The target is a DUF1285 domain-containing protein from Caulobacteraceae.

Target sequence: MTDQTSNGGLSAVAKAANQAAIQAPGRGLPPVHLWNPEHCGDIDIVIRRDGVWMHEGSPIGRKELVRLFSTVLRKDPDGYHLVTPVEKLKIAVEDL

Starting nanobody, numbered sequentially along the chain: EVQLVESGGGLVQAGGSLRLSCVASGITSFYLNTAWYRQPPGNERDWVATIAIRDPDYADSVKGRFTVSRDNAKNTLYLQMNSLEPEDTATYYCWDQVNGIWGQGTLVTVSS

The predicted pose of the binder on its target:
């Protein structure tokens, strides 16, 4: 019986993003461009051109969660990511 | 690449109003999360207001007086500033968090 289950879903990212937002200097947006987390991964999130955030093919309906995730969105040379102090998760953003 | 250009700054009397604009080019991420900051003379940049996909948020010092809005068709972020006070004097900057890009700034001077 193995317990190597990873649930790197929305809940874990939301917790990390919320902690980053609380600690942001100046009470503005988190300083995501200062963070260089060692752990990198992927999460099945797609931001459509109309601004709807999809997770695993379904709309994320909780607007508070979408707002929180948008505060940690970063574009790097290899694409868009949700970036927290502890990890960087690649996502997709539709062009146009 | 994304470029941000602010405009609309100027000299205004206390109690007056100004509307700042920030026009973005290179535009695929502008609507995701953008913000206004300001830098008073001799001070560091302070956060003013954020607009994400939908809901705006404001610093306490400007709540009720400033309104941020966005026109996605024009790739433009606006800051409507009402009831201006001399303490609002600053260079105002547009910030695109996703790309890590600042605009050049537009100076607002509020005289008493």
């Amino acid at each position: 019986m193995t317990d190597q289950t990873s649930n790197g879903g929305l809940s874990a990212v939301a917790k990390a993003a919320n902690q980053a937002a609380i600690q942001a200097p100046g009470r503005g947006l988190p300083p995501v461009h200062l963070w260089n987390p060692e752990h990198c991964g992927d999460i099945d999130i797609v931001i459509r051109r109309d601004g709807v955030w999809m997770h695993e093919g379904s709309p994320i309906g909780r607007k508070e969660l979408v707002r929180l995730f948008s505060t940690v969105l970063r574009k790097d040379p290899d694409g868009y990511h949700l970036v927290t102090p502890v990890e960087k998760l690649k996502i997709a953003v539709e062009d146009l | 690449e994304v470029q941000l250009v602010e405009s609309g700054g100027g000299l205004v009397q206390a109690g007056g109003s100004l509307r700042l604009s920030c026009v973005a080019s290179g535009i695929t991420s502008f609507y995701l999360n953008t913000a206004w900051y300001r830098q008073p003379p001799g001070n560091e940049r302070d956060w003013v207001a954020t607009i994400a996909i939908r809901d705006p948020d404001y610093a306490d010092s400007v709540k009720g007086r400033f309104t941020v809005s966005r026109d996605n068709a024009k790739n433009t972020l606006y800051l409507q500033m009402n009831s201006l006070e001399p303490e609002d004097t600053a260079t105002y900057y547009c910030w695109d968090q996703v790309n890590g890009i600042w605009g050049q700034g537009t100076l607002v001077t509020v005289s008493s």

All structures and binding effects described here come from computation rather than measurement.

Round 1 tried V98W in CDR3, which was predicted to bind more weakly and was dropped. Valine had rested against target L73, K75 and Y80, its backbone hydrogen-bonded to that of K75. With tryptophan, the complex could not be modelled reliably, possibly because the ring was too bulky for this site.

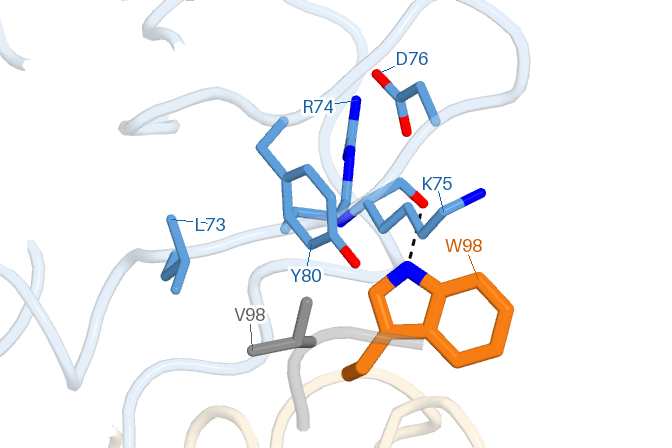
V98W near target L73, K75 and Y80, with the old side chain gray, the new one orange and target residues blue. The close-ups each come from a single predicted structure, whose polar contacts are dashed; some don't hold up in repeat predictions, and the text doesn't count them.

In round 2, L32V in CDR1 reduced predicted binding, so the starting design remained the running best. Leucine had reached target L73, whereas the valine variant had no dependable binding mode. The shorter side chain may have fallen short of that hydrophobic surface.

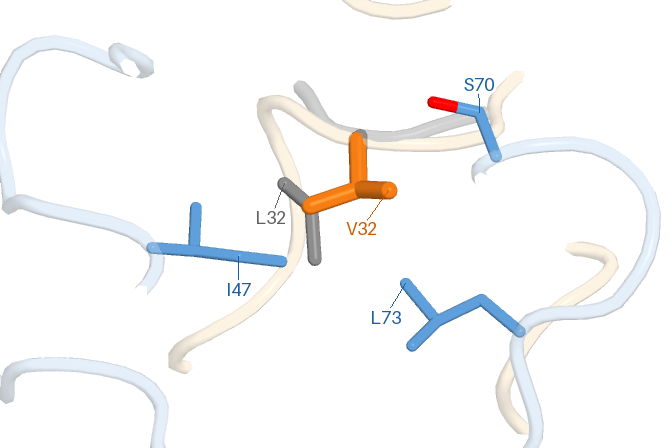
L32V with target I47, S70 and L73.

Round 3 combined Y31R+R54T for a predicted gain, and this became the running best. In CDR1, tyrosine had only grazed target R48, R49, G51 and E94, while arginine hydrogen-bonded to the R49 backbone. CDR2 position 54 made no lasting contact before or after. The new bond was a plausible cause, but the substitutions were not separated.

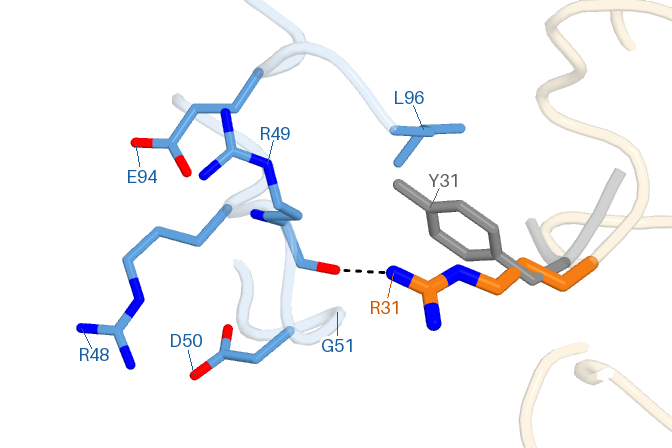
Y31R near target R48, R49, G51 and E94.

With Q97N+N99H in round 4, predicted binding was essentially unchanged, and neither CDR3 substitution was kept. The shorter N97 retained contact with target L29 and hydrogen bonds to H33 and T71, but gave up V32 and the bonds to the S70 and L73 backbones. H99 settled against target K75, which asparagine had only brushed, perhaps offsetting those losses.

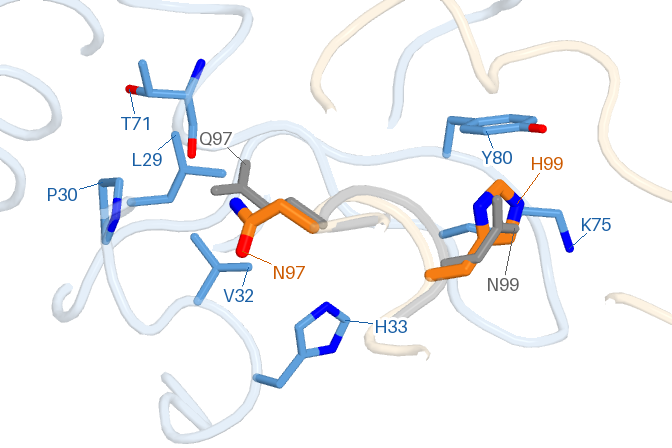
Q97N+N99H among target L29, V32, H33, T71 and K75.

Round 5, D55F+V98E, brought a large predicted loss and was discarded. D55 in CDR2 had lain against target R67, and V98 against L73 and Y80, but the variant could not be placed with confidence. Removing an acid beside arginine and putting a charge on a hydrophobic patch could each have contributed.

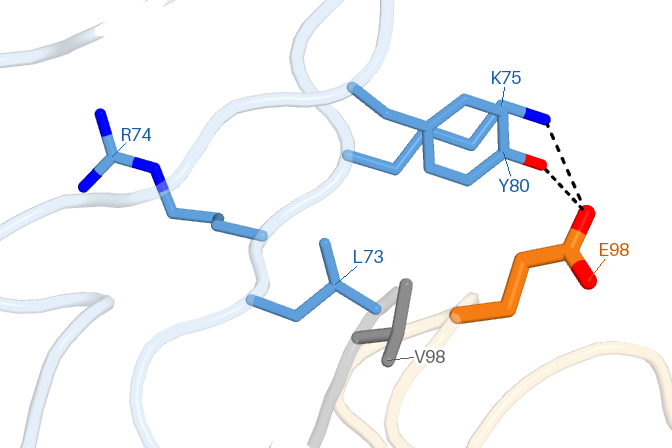
V98E with target L73, R74, K75 and Y80.

S29D, in round 6, was predicted to bind much more tightly and joined the running best. Serine in CDR1 had simply leaned on target Y80. Aspartate kept that contact, hydrogen-bonded to Y80 and formed a salt bridge with K75, so a longer polar group appeared to suit the site. Elsewhere, binder L32 reached target I47 and binder N33 met S70, while binder Q97 traded bonds to the target S70 and L73 backbones for one to P30.

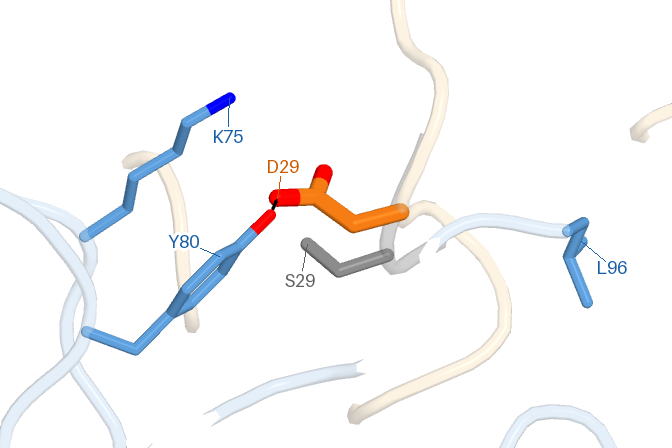
S29D beside target K75, Y80 and L96.

Predicted affinity decreased sharply with D55L+Q97M in round 7, and the pair was set aside. L55 rested on target K63, which aspartate had hardly reached. Methionine kept the backbone bond from position 97 to target H33 but lost glutamine's contact with L29 and its bonds to the P30 and T71 backbones. Binder T50 also left target L29. The missing polar side chain at 97 probably mattered, though D55L may have shared the cost.

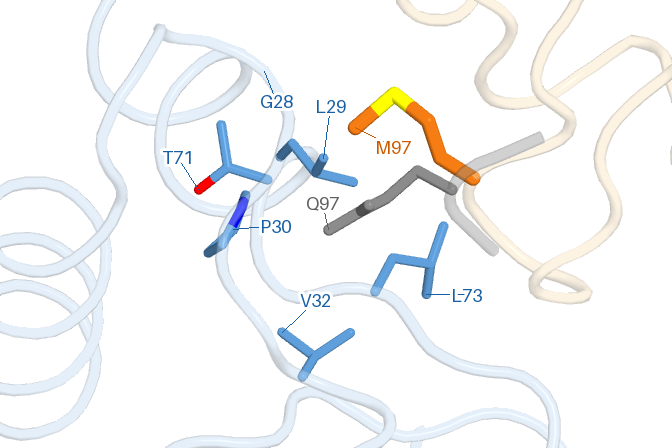
Q97M near target L29, P30, V32 and T71.

Round 8 tested N99H alone, which was expected to hurt considerably and was not retained. Both side chains only skimmed target H33 and K75, so local contacts did not explain the result. Farther away, binder L32, W47 and T50 lost target I47, G28 and L29 respectively, although Q97 gained contacts with T71 and L73. The binder may have shifted as a whole, and the outcome differed from round 4, where H99 had different neighbours.

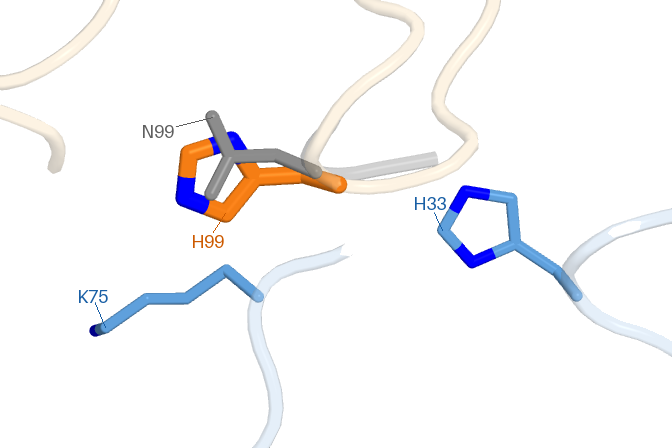
N99H with target H33 and K75.

P56W in round 9 left predicted binding about the same, and the running best stood. This CDR2 proline had been at the fringe of target R67, and tryptophan found no stable partner. Binder L32 and N33 lost their packing on target I47 and S70 at no evident cost.

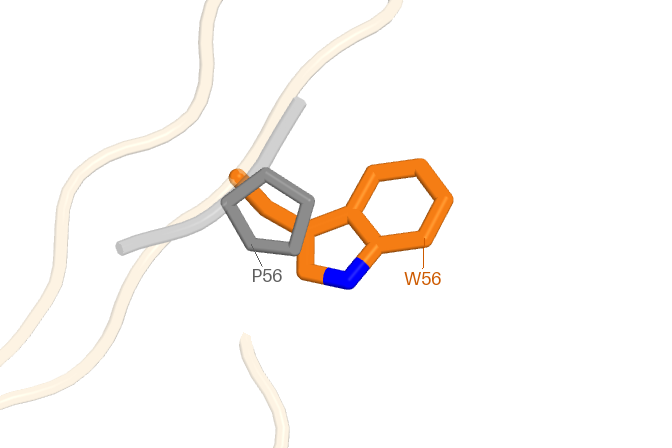
P56W, with no target residue close enough to be drawn.

Round 10 introduced N33F in CDR1, a predicted loss that was not carried forward. Phenylalanine covered target L29, S70 and T71 but could not make asparagine's hydrogen bond to the S70 backbone. Binder D57 gained target R67, while Q97 lost its bond to P30 and V98 its contact with R74. The extra hydrophobic surface apparently did not repay the lost interactions.

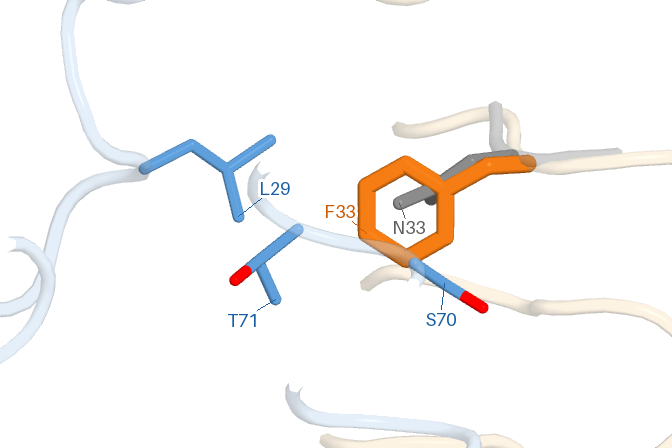
N33F against target L29, S70 and T71.

The round 11 variant, R31L, was predicted to bind more weakly, so arginine stayed. In the running best, R31 hydrogen-bonded to the target E94 backbone and lay along L96. Leucine held no consistent contact, and binder L32 lost target Y80. This suggested that arginine's reach and polar tip were useful in their own right.

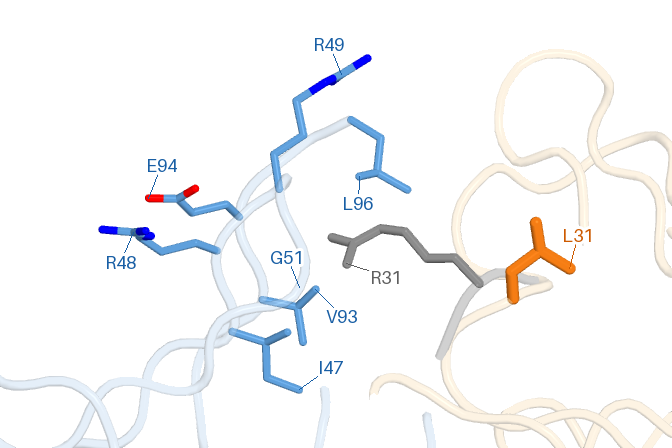
R31L near target R49, E94 and L96.

In round 12, T28N+W95N greatly reduced predicted binding and was rejected. CDR1 position 28 stayed at the margin of the interface with either residue. At the base of CDR3, W95 had pressed against target H33, a contact asparagine did not maintain. Losing the aromatic ring was the likelier cause, although it was not tested alone.

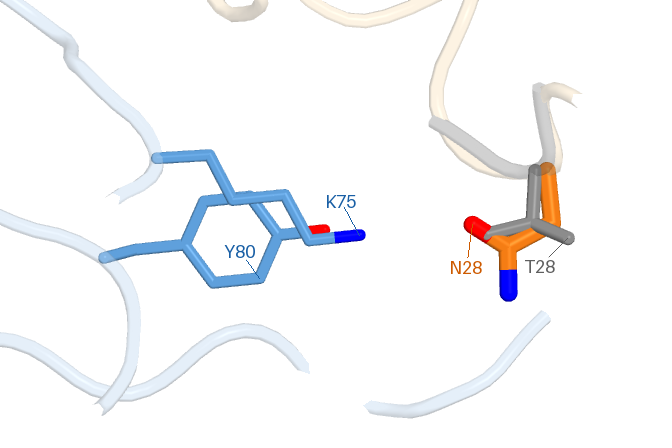
T28N near target K75 and Y80.

Predicted affinity increased with Q97H in round 13, giving a new running best. Histidine kept the contact with target L29 and the hydrogen bonds to H33 and the T71 backbone, and added packing against V32 and T71. The bond to target P30 disappeared, as did binder N33's packing on S70. The ring seemed to fill the site better while remaining polar, a combination that neither asparagine nor methionine had offered.

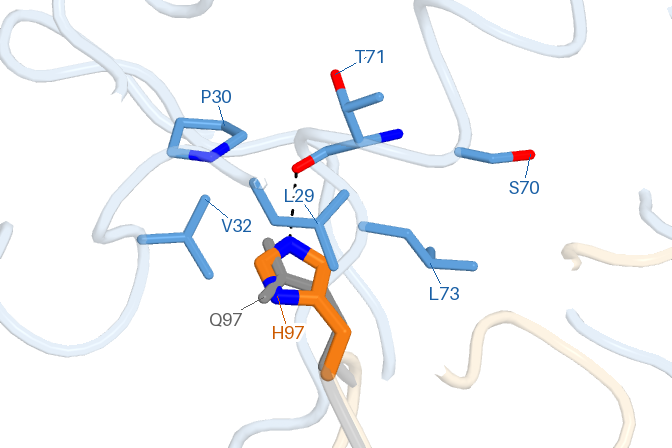
Q97H among target L29, P30, V32 and T71.

Round 14 made the substitution D29N, with no appreciable change in predicted binding, and aspartate was retained. Asparagine lost the salt bridge to target K75 but still touched and hydrogen-bonded to Y80. The predicted gain in round 6 therefore probably owed more to the Y80 bond than to charge.

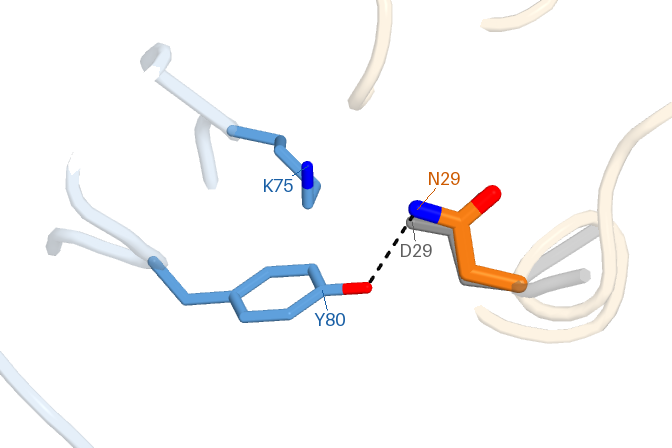
D29N beside target K75 and Y80.

Y58W+G100K, in round 15, was predicted to bind far more weakly and was abandoned. CDR2 position 58 had no steady partner with either ring. In CDR3, the G100 backbone had hydrogen-bonded to target H33. Lysine touched H33 without that bond and brought a positive charge close to target R74. Repulsion and the lost bond were plausible causes, though Y58W could not be excluded.

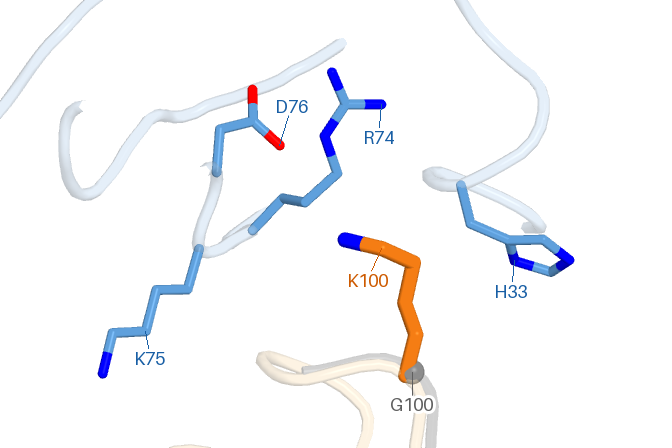
G100K near target H33, R74 and K75.

Round 16 paired L32Y+Y58E, which left predicted binding roughly unchanged and did not replace the running best. Y32 kept leucine's contacts with target I47, L73 and V93 but not Y80, and E58 only approached target R27. Binder N33 gained target L29, while R31 lost its bond to E94. Position 32 thus seemed to tolerate a larger side chain, at least in this pairing.

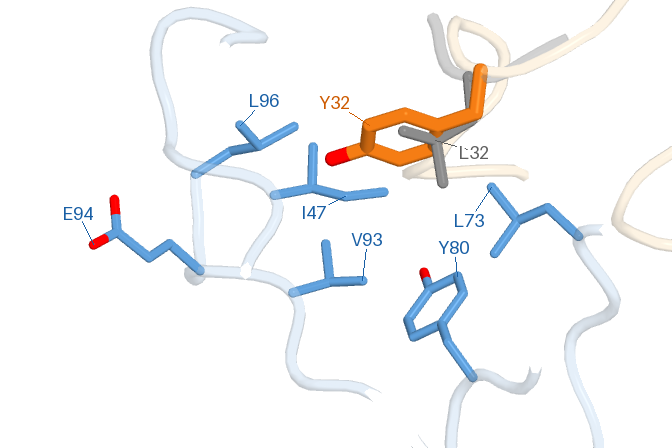
L32Y among target I47, L73, Y80 and V93.

The best design overall came from round 13 and carried S29D+Y31R+R54T+Q97H. It had a confidently modelled interface and was predicted to bind much more tightly than the starting nanobody.

Final sequence: EVQLVESGGGLVQAGGSLRLSCVASGITDFRLNTAWYRQPPGNERDWVATIAITDPDYADSVKGRFTVSRDNAKNTLYLQMNSLEPEDTATYYCWDHVNGIWGQGTLVTVSS

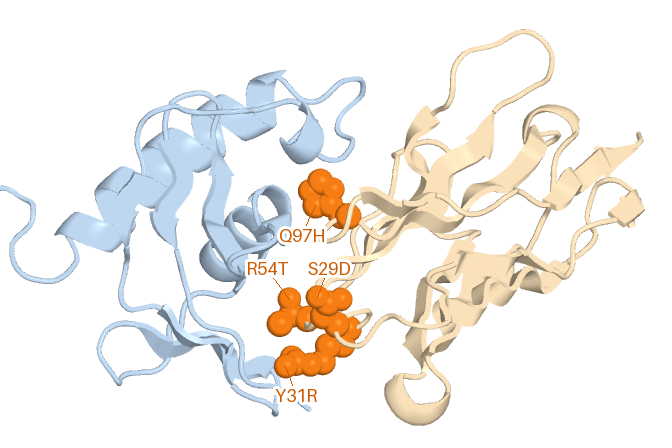
The final complex, with the target pale blue, the binder pale orange and the side chains that differ from the start as orange spheres.

For this target, the predictions favor an interface carried mainly by CDR1 and CDR3. In CDR1, they favor aspartate or asparagine at 29 to bond with target Y80, and arginine at 31 to reach the target backbone around E94. Position 32 appears to need at least leucine's length to cover target I47, L73 and V93, and asparagine at 33 supplies a bond to the S70 backbone.

In CDR3, they favor a polar ring at 97, between target L29, V32 and T71, and compact, hydrophobic valine at 98, against L73 and Y80. Asparagine is best kept at 99. Paired substitutions suggest also keeping W95 and G100, which both meet target H33. Framework Y37, W47 and D60 hold the target's R27–L29 loop in the model but were never varied.

The predictions argue against shortening 32, against leucine at 31 or phenylalanine at 33, and against tryptophan at 98 or histidine at 99. Less certainly, they disfavor an acid at 98, methionine at 97, hydrophobic replacements for D55 and a positive charge near target R74.